Student: The target is D-xylose 1-dehydrogenase, with this sequence: MRNLFSVEGKVALVTGGSRGIGEMIARGYVENGAKVYVSSRKADVCDRVAEELSQYGTCISLPFDLSNMAGIVGLAGALAERESKLDILVNNAGATWGAPIDEYPEDGWDKTVDLNVKSIFFLTQKLLPQLRAAATHEEPSRVINIASVNGIEPPSLETYAYSTSKAGCIMLTRHLAKRLAPEHILVNAIAPGPFQSHMMAATLAQAGDAIAKANPRGRIGTPEDIAGVAIFLASRASAYTTGTVVPCDGGSAEF

The starting minibinder is: MIRILRLDIGGEDYTFTVDTEERRVTIIVRDAEDPRTIFITQRVPDSPDAADDLVVELVAHFSMQ

Structure prediction before any mutation:
Amino acid sequence: MRNLFSVEGKVALVTGGSRGIGEMIARGYVENGAKVYVSSRKADVCDRVAEELSQYGTCISLPFDLSNMAGIVGLAGALAERESKLDILVNNAGATWGAPIDEYPEDGWDKTVDLNVKSIFFLTQKLLPQLRAAATHEEPSRVINIASVNGIEPPSLETYAYSTSKAGCIMLTRHLAKRLAPEHILVNAIAPGPFQSHMMAATLAQAGDAIAKANPRGRIGTPEDIAGVAIFLASRASAYTTGTVVPCDGGSAEF
Amino acid sequence: MIRILRLDIGGEDYTFTVDTEERRVTIIVRDAEDPRTIFITQRVPDSPDAADDLVVELVAHFSMQ
Repeated sequence: MRNLFSVEGKVALVTGGSRGIGEMIARGYVENGAKVYVSSRKADVCDRVAEELSQYGTCISLPFDLSNMAGIVGLAGALAERESKLDILVNNAGATWGAPIDEYPEDGWDKTVDLNVKSIFFLTQKLLPQLRAAATHEEPSRVINIASVNGIEPPSLETYAYSTSKAGCIMLTRHLAKRLAPEHILVNAIAPGPFQSHMMAATLAQAGDAIAKANPRGRIGTPEDIAGVAIFLASRASAYTTGTVVPCDGGSAEF
Repeated sequence: MIRILRLDIGGEDYTFTVDTEERRVTIIVRDAEDPRTIFITQRVPDSPDAADDLVVELVAHFSMQ
């Protein structure tokens, strides 16, 4: 049982891959020998991140806005022009919107749900030919959806569309897993808590300390924490795991 | 009174506007070319530490992105 956690030689697409958790996952895959496409809506940022990650392996920018069908179709088409197979799809692109309950706007709702739920379904649908082409009984292809602990437990923040959409992401994961398991396409989710990123201000450092103290593990997540789960879910080690939601939150959302 | 905080969280610039008269914290992520400007507006409860606690919760929220 060697190389149970290898992603070497696999082709991956990571949406929302130019910042935050998506970038952490993309870096983990690149450093471990996968060919990674990163997508995000801002071409200059997406291109820059892909160039930076290319120091560690193969990373290619495909900037598209997934908030509408034109961008979803465009991204799927651009990938299909370059790759006949897709081993790993990470659906991480997301939006959030918060407002008092009496003032919560419809356009904030729609932007959040369109990106966090609708885009996951339709991008997966449009990439099924490539996911199927990669899938075998012994080596399934993978869809990994980035949910949130806020899709498991209600937050105190008035982010109604966000928490609803992340719970919807969890149910969509389970439903797609059931439908696609016979085709050897596995569908799982990660539900992250807060993760360490670049911090610049003393106020942000103090907030980080408070967040860490509230966490059962006494810290916030690091890039290695999320990349490790993403590698597990994309590797031989997870070939019998589908339809599950993996909290990666230090135990903060523990049922 | 209005106070403005600019924070970099995960490579994004956030503007926190704390309005003590309206008892609101508003967060804006701006992109001049993107009509999807993200707003979070939260009411500040009437308590001594509410604004600080709310800022911590918002930082946690954006750290999940």

All the complexes are computer models, and the binding outcomes are predictions drawn from them rather than measurements.

What do the substitutions R43Y and L58F together do to the binder's binding?

Tutor: They leave predicted binding about unchanged, so the starting design remains the incumbent, our best so far. On binder strand 4, Y43 gives up arginine's salt bridge to target E103 and its contact with P100. In the binder's helix, F58 rests against target L157 as leucine does.

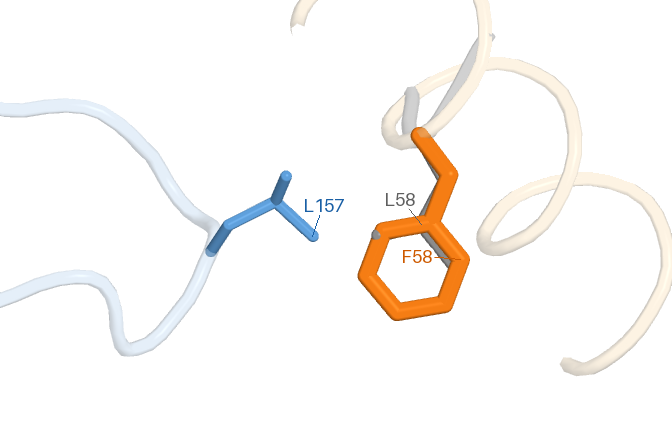
Binder L58F beside target L157, with the old side chain gray, the new one orange and the target blue. Each close-up shows one of several predicted models, with close polar atoms joined by dashes; only those that persist from model to model count as bonds in the text.

Student: Does E57Y leave the candidate binding better or worse than the incumbent?

Tutor: Far worse, by prediction, so it is dropped. In the binder's helix, E57 hydrogen-bonds to target S156 and lies against L157. With tyrosine, the binder cannot be placed reliably. The bulky ring may not fit where glutamate makes its polar contact.

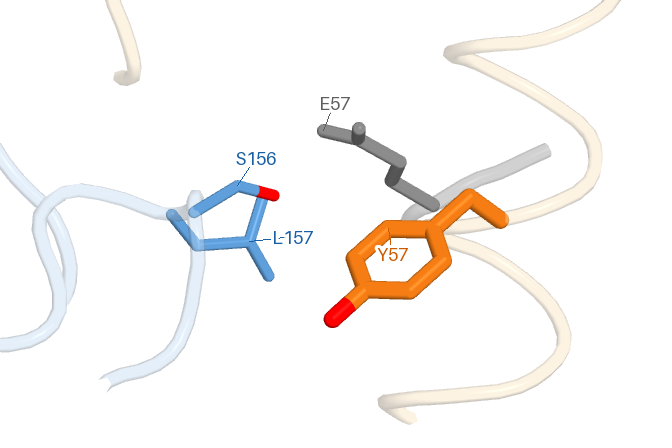
Binder E57Y with target S156 and L157.

Student: Is H61D something I'd regret ordering?

Tutor: Probably; predicted binding gets much worse, and we keep histidine. From the helix, binder H61 hydrogen-bonds to target T96 and nestles among L157, T159 and Y162. The aspartate candidate has no dependable pose. A short, charged side chain presumably fills that space poorly and is costly to bury.

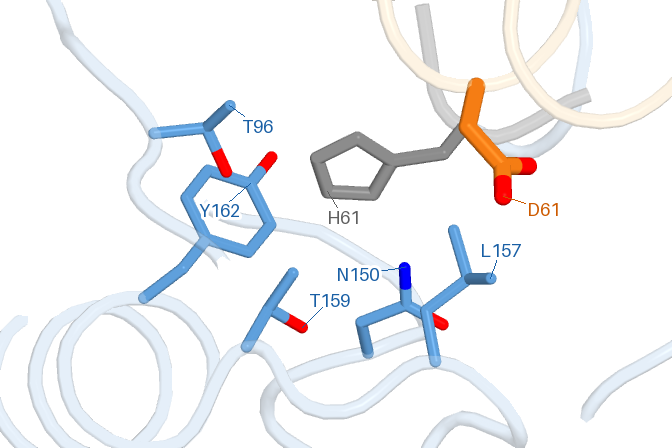
Binder H61D among target T96, L157, T159 and Y162.

Student: Is it correct to say that Q65V outperforms the incumbent?

Tutor: No; the two are predicted to be on par, and the incumbent stays. The binder's terminal Q65 hydrogen-bonds to target Y162 and, backbone to backbone, to I21. Valine instead touches target A95, T96 and Y162, while its backbone bonds to R19. The exchange seems roughly even.

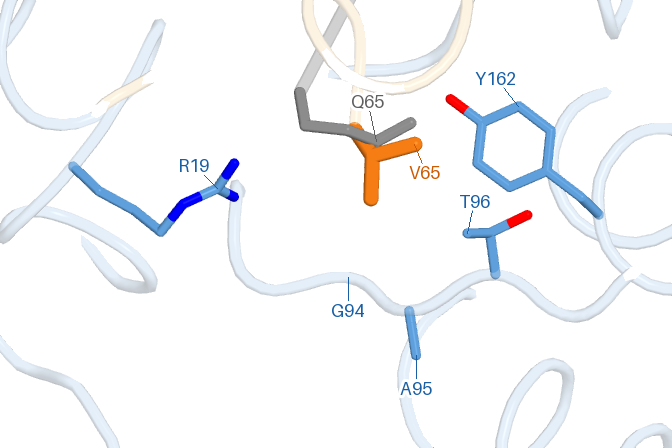
Binder Q65V with target R19, A95, T96 and Y162.

Student: Explain what R36Y with L58Y does to binding.

Tutor: Computed binding is about the same, so neither is kept. Binder loop residue R36 touches target S67 and K111 but sits near the like charge of R41. Tyrosine removes that repulsion yet only grazes target T96 and K111. Binder Y58 still meets target L157, while binder Q65 loses target Y162. Gains and losses may cancel.

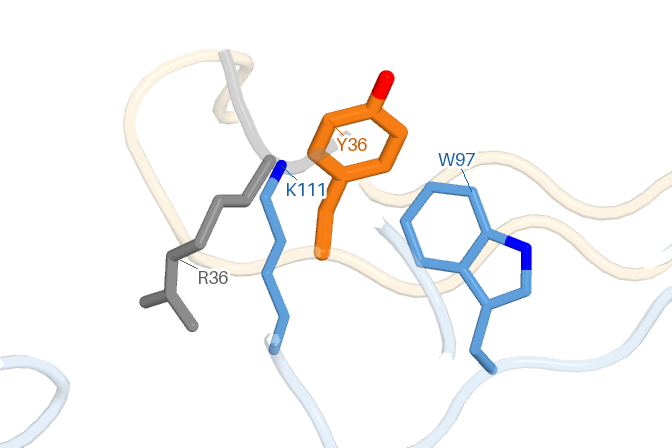
Binder R36Y near target W97 and K111, with the old binder overlaid on the new pose.

Student: Tell me whether I40H makes binding better or worse.

Tutor: Better in the prediction, and this candidate becomes the incumbent. On binder strand 4, histidine retains isoleucine's contacts with target W97 and G98, reaches T159 and hydrogen-bonds to the G98 backbone. Binder T41 also gains a backbone bond to target A99. Some contacts elsewhere go, but the strand may be more firmly attached.

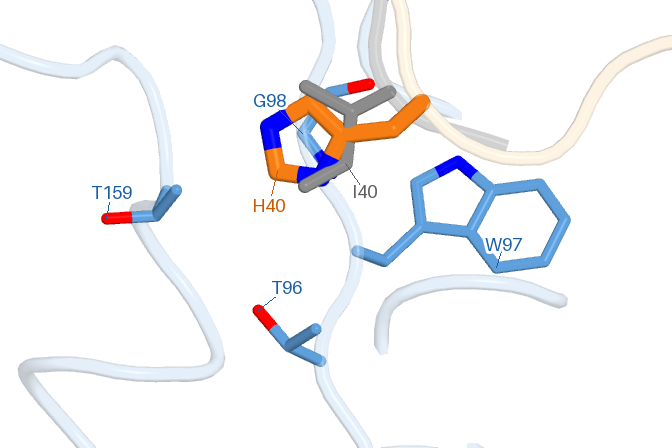
Binder I40H with target W97, G98 and T159.

Student: Would I regret ordering G10N on top of that?

Tutor: No, it improves predicted binding and joins H40 in the incumbent. This binder loop already bonds through its backbone to target R19 and G20. Asparagine preserves those bonds, lies against target G20 and adds hydrogen bonds to the backbone of F195 and S197. Its small amide appears to bridge target loops in a way glycine cannot.

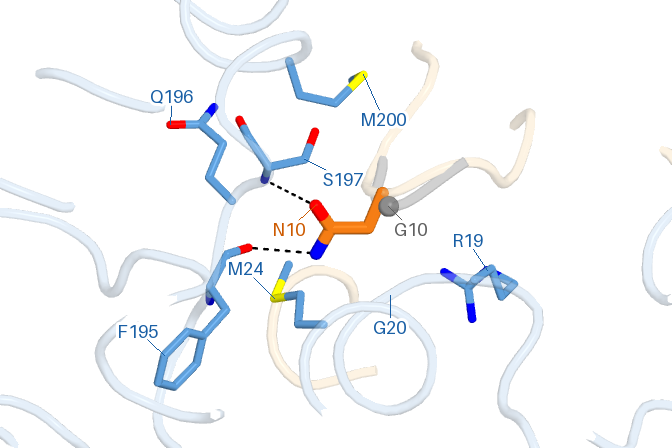
Binder G10N with target R19, G20, F195 and S197.

Student: Is it fair to say that I9Y beats the incumbent?

Tutor: No, it is predicted to underperform badly and is discarded. On binder strand 1, the I9 backbone bonds to target R19, whereas tyrosine merely brushes R19 and S197. Neighbouring binder N10 also loses its bonds to target G20, F195 and S197, suggesting that the larger ring dislodges the loop.

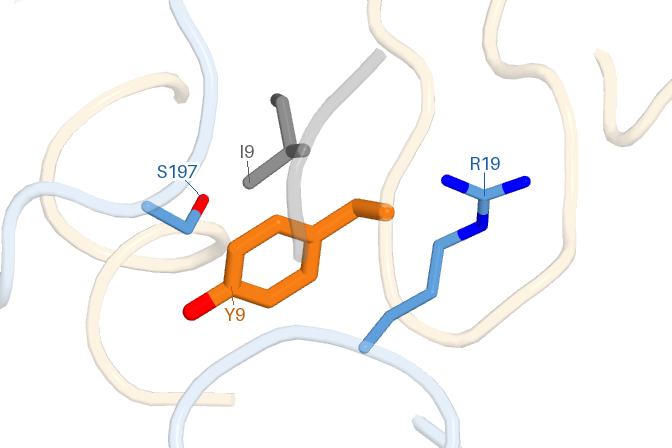
Binder I9Y near target R19 and S197, with the old binder overlaid on the new pose.

Student: What do N10V and A32Y together do?

Tutor: They greatly impair modelled binding, so the incumbent stands. Binder V10 loses asparagine's hydrogen bonds and only skims target R19, G20, S197 and M199. In another binder loop, A32 lightly touches target K42, while Y32 finds no lasting partner. Losing the amide is a plausible cause, but the pair doesn't separate the two effects.

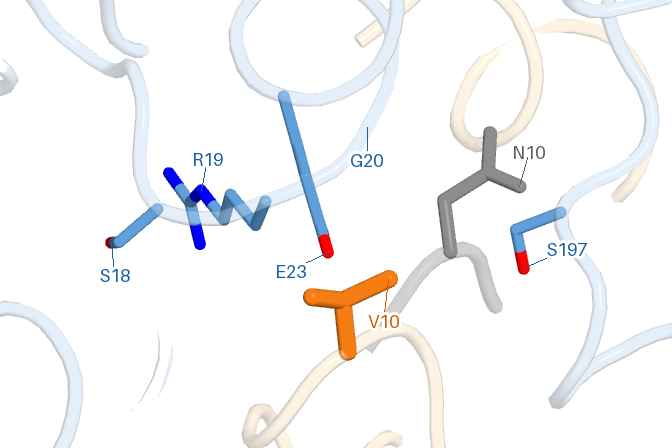
Binder N10V near target R19, G20 and S197, with the old binder overlaid on the new pose.

Student: Is binding better or worse with E33D and H40I?

Tutor: Better, as computed, and both are carried forward with N10. In a binder loop, E33 hardly reaches target R41, whereas the shorter D33 forms a salt bridge with target K42. Binder position 40 returns to isoleucine, now pairing backbones with target G98 and touching P100. Binder R36 gains a salt bridge to target D107, and binder R36 and I38 both settle against target W97.

Strand 4 seems to sit differently, which could explain why histidine helps earlier yet is dispensable here. Neither substitution can take the credit alone.

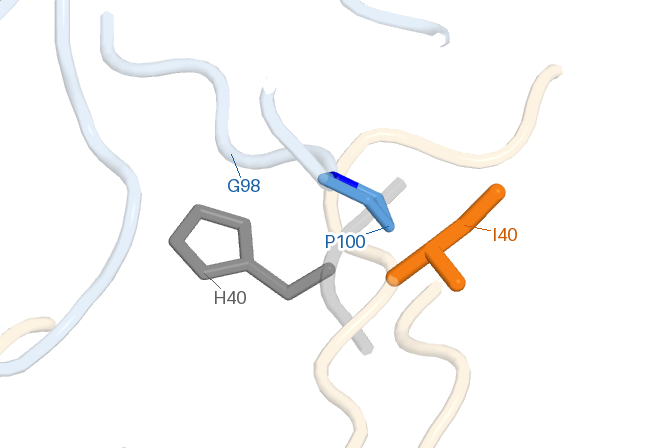
Binder H40I with target G98 and P100, with the old binder overlaid on the new pose.

Student: Binding-wise, is F39V an order I'd regret?

Tutor: Probably; binding is expected to weaken, so phenylalanine stays. From binder strand 4, its ring spreads across target T96, W97, G98 and T159. Valine touches only target T96, with a backbone bond to G98, and is likely too small to cover that surface.

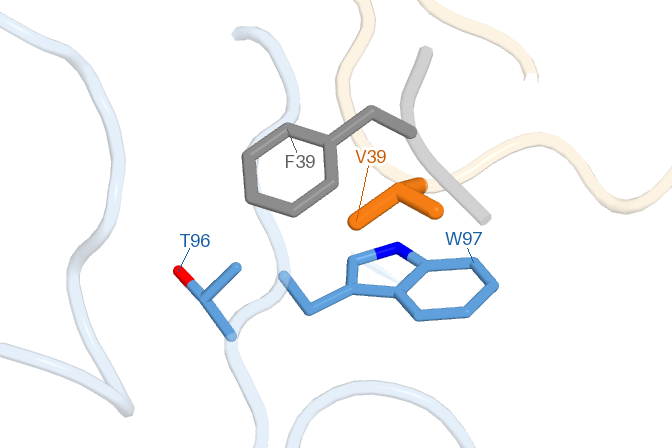
Binder F39V with target T96 and W97, with the old binder overlaid on the new pose.

Student: Does the I28A candidate outperform the incumbent?

Tutor: No, it falls far short in the prediction and is set aside. Neither residue at this position on binder strand 3 has a steady target contact, so direct contacts don't explain it. Isoleucine may support the binder's own fold. Elsewhere, binder D33 loses target K42, and binder R36 loses target W97.

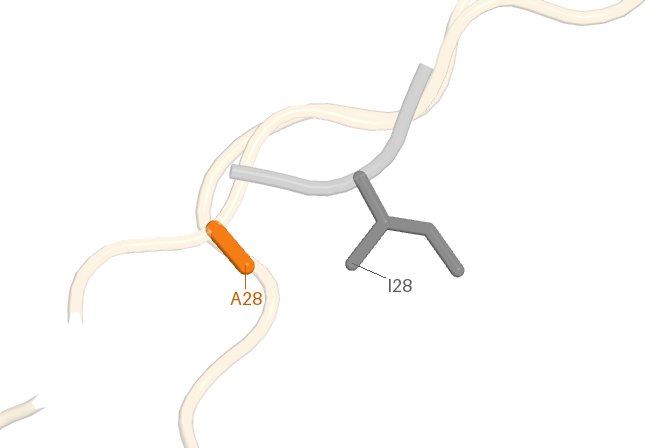
Binder I28A, with the old binder overlaid on the new pose and no target residue near enough to draw.

Student: Explain the effect of R43E with M64Q.

Tutor: Together they sharply impair predicted binding, and the incumbent holds. Binder R43 only grazes target S156 and L157, while E43 touches target P100 and brings a negative charge near E103, which may repel it. In the binder's helix, M64 lies against target V149, G193 and P194; glutamine keeps G193 and bonds to target S148. This candidate alone cannot assign the blame.

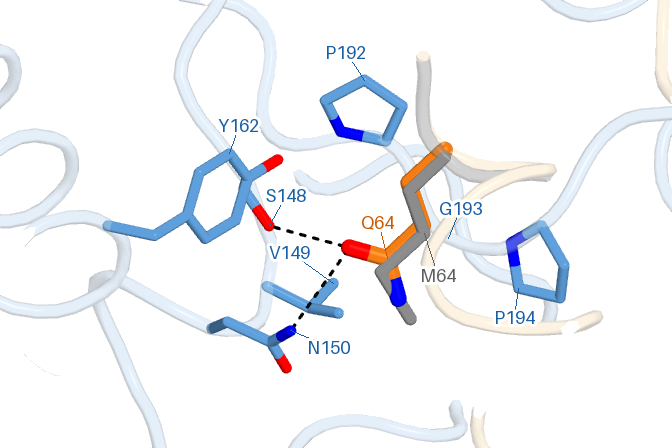
Binder M64Q with target S148, V149, G193 and P194.

Student: And M64Q by itself, better or worse?

Tutor: Neither; modelled binding looks about equal, and methionine stays. Glutamine loses target V149 but still lies against G193 and P194, so a polar side chain of similar length seems acceptable. That points to R43E, alone or in combination, as the source of the previous drop.

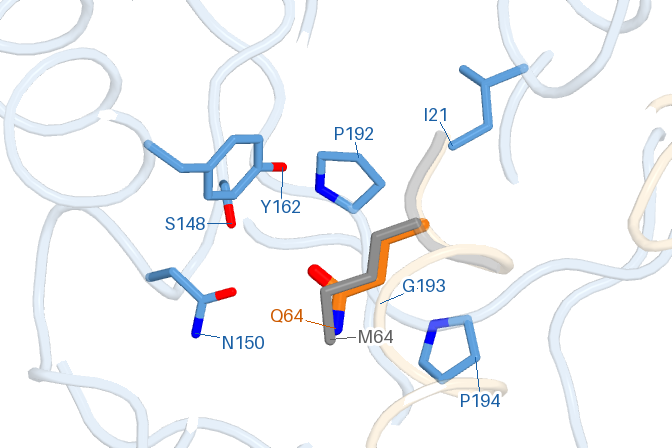
Binder M64Q with target S148, Y162, G193 and P194.

Student: Would I be sorry to order N10L?

Tutor: Probably; predicted binding gets worse, so we keep asparagine. With leucine, the binder loop bonds through its backbone to target R19 and G20 and touches G20 and Q196, but the side-chain bond to the target F195 backbone is gone. As glycine and valine also lack that ability, the amide looks valuable here.

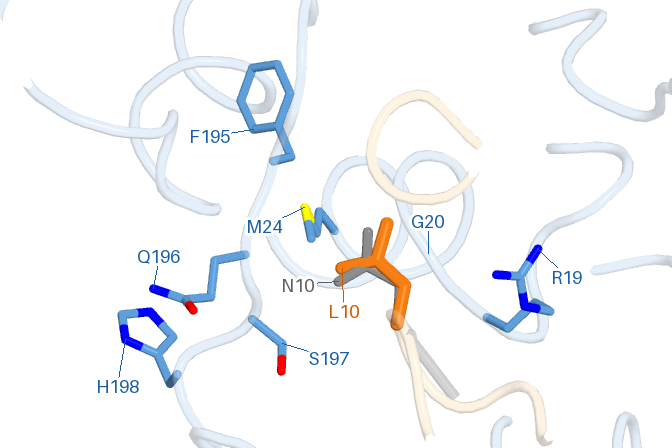
Binder N10L with target R19, G20, F195 and Q196.

Student: Is it correct that I40Q outperforms the incumbent?

Tutor: No; computed performance is on par, and the incumbent is retained. Like isoleucine, binder Q40 pairs backbones with target G98 and touches P100. Its extra hydrogen bond to target E103 brings no clear benefit, perhaps because water competes for those groups.

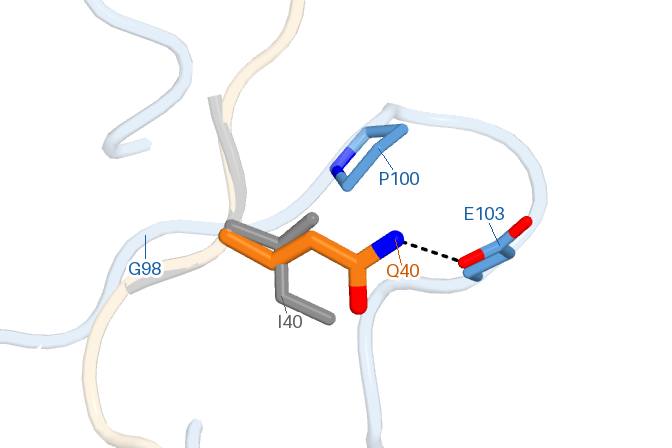
Binder I40Q with target G98, P100 and E103.

Student: Which design comes out best overall?

Tutor: The one carrying G10N and E33D, with position 40 back at isoleucine. It is predicted to bind far better than the start, with a confidently modelled interface. Its sequence is: MIRILRLDINGEDYTFTVDTEERRVTIIVRDADDPRTIFITQRVPDSPDAADDLVVELVAHFSMQ

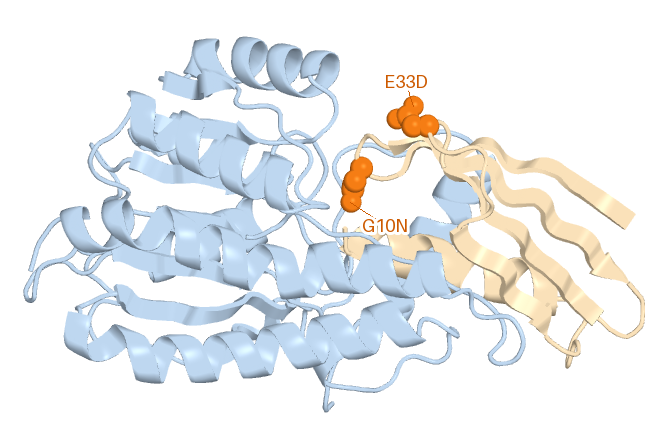
The whole final complex, with the target pale blue, the binder pale orange and side chains that differ from the start as orange spheres.

Student: What does this target want from a binder?

Tutor: The predictions favor a small amide at binder position 10, linking target G20 to the F195 backbone. On strand 4 they favor a broad aromatic, binder F39, over target T96, W97 and T159, with binder residues 38 and 40 pairing backbones with target G98. The best model also matches charges: binder E12 with target R19, binder D33 with target K42, and binder R36 with target D107.

In the helix, they favor binder E57 bonding to target S156 and binder H61 bonding to target T96. Hydrophobic binder V56, V59 and A60 cover the target helix around A207 and I211, though no candidate tests them. Binder positions 40, 58, 64 and 65 appear more tolerant.

The predictions argue against tyrosine at binder positions 9 and 57, aspartate at 61, hydrophobic replacements at 10 and, probably, an acid at 43 near target E103. They also discourage shrinking binder F39 or I28, even though I28 has no steady contact with the target.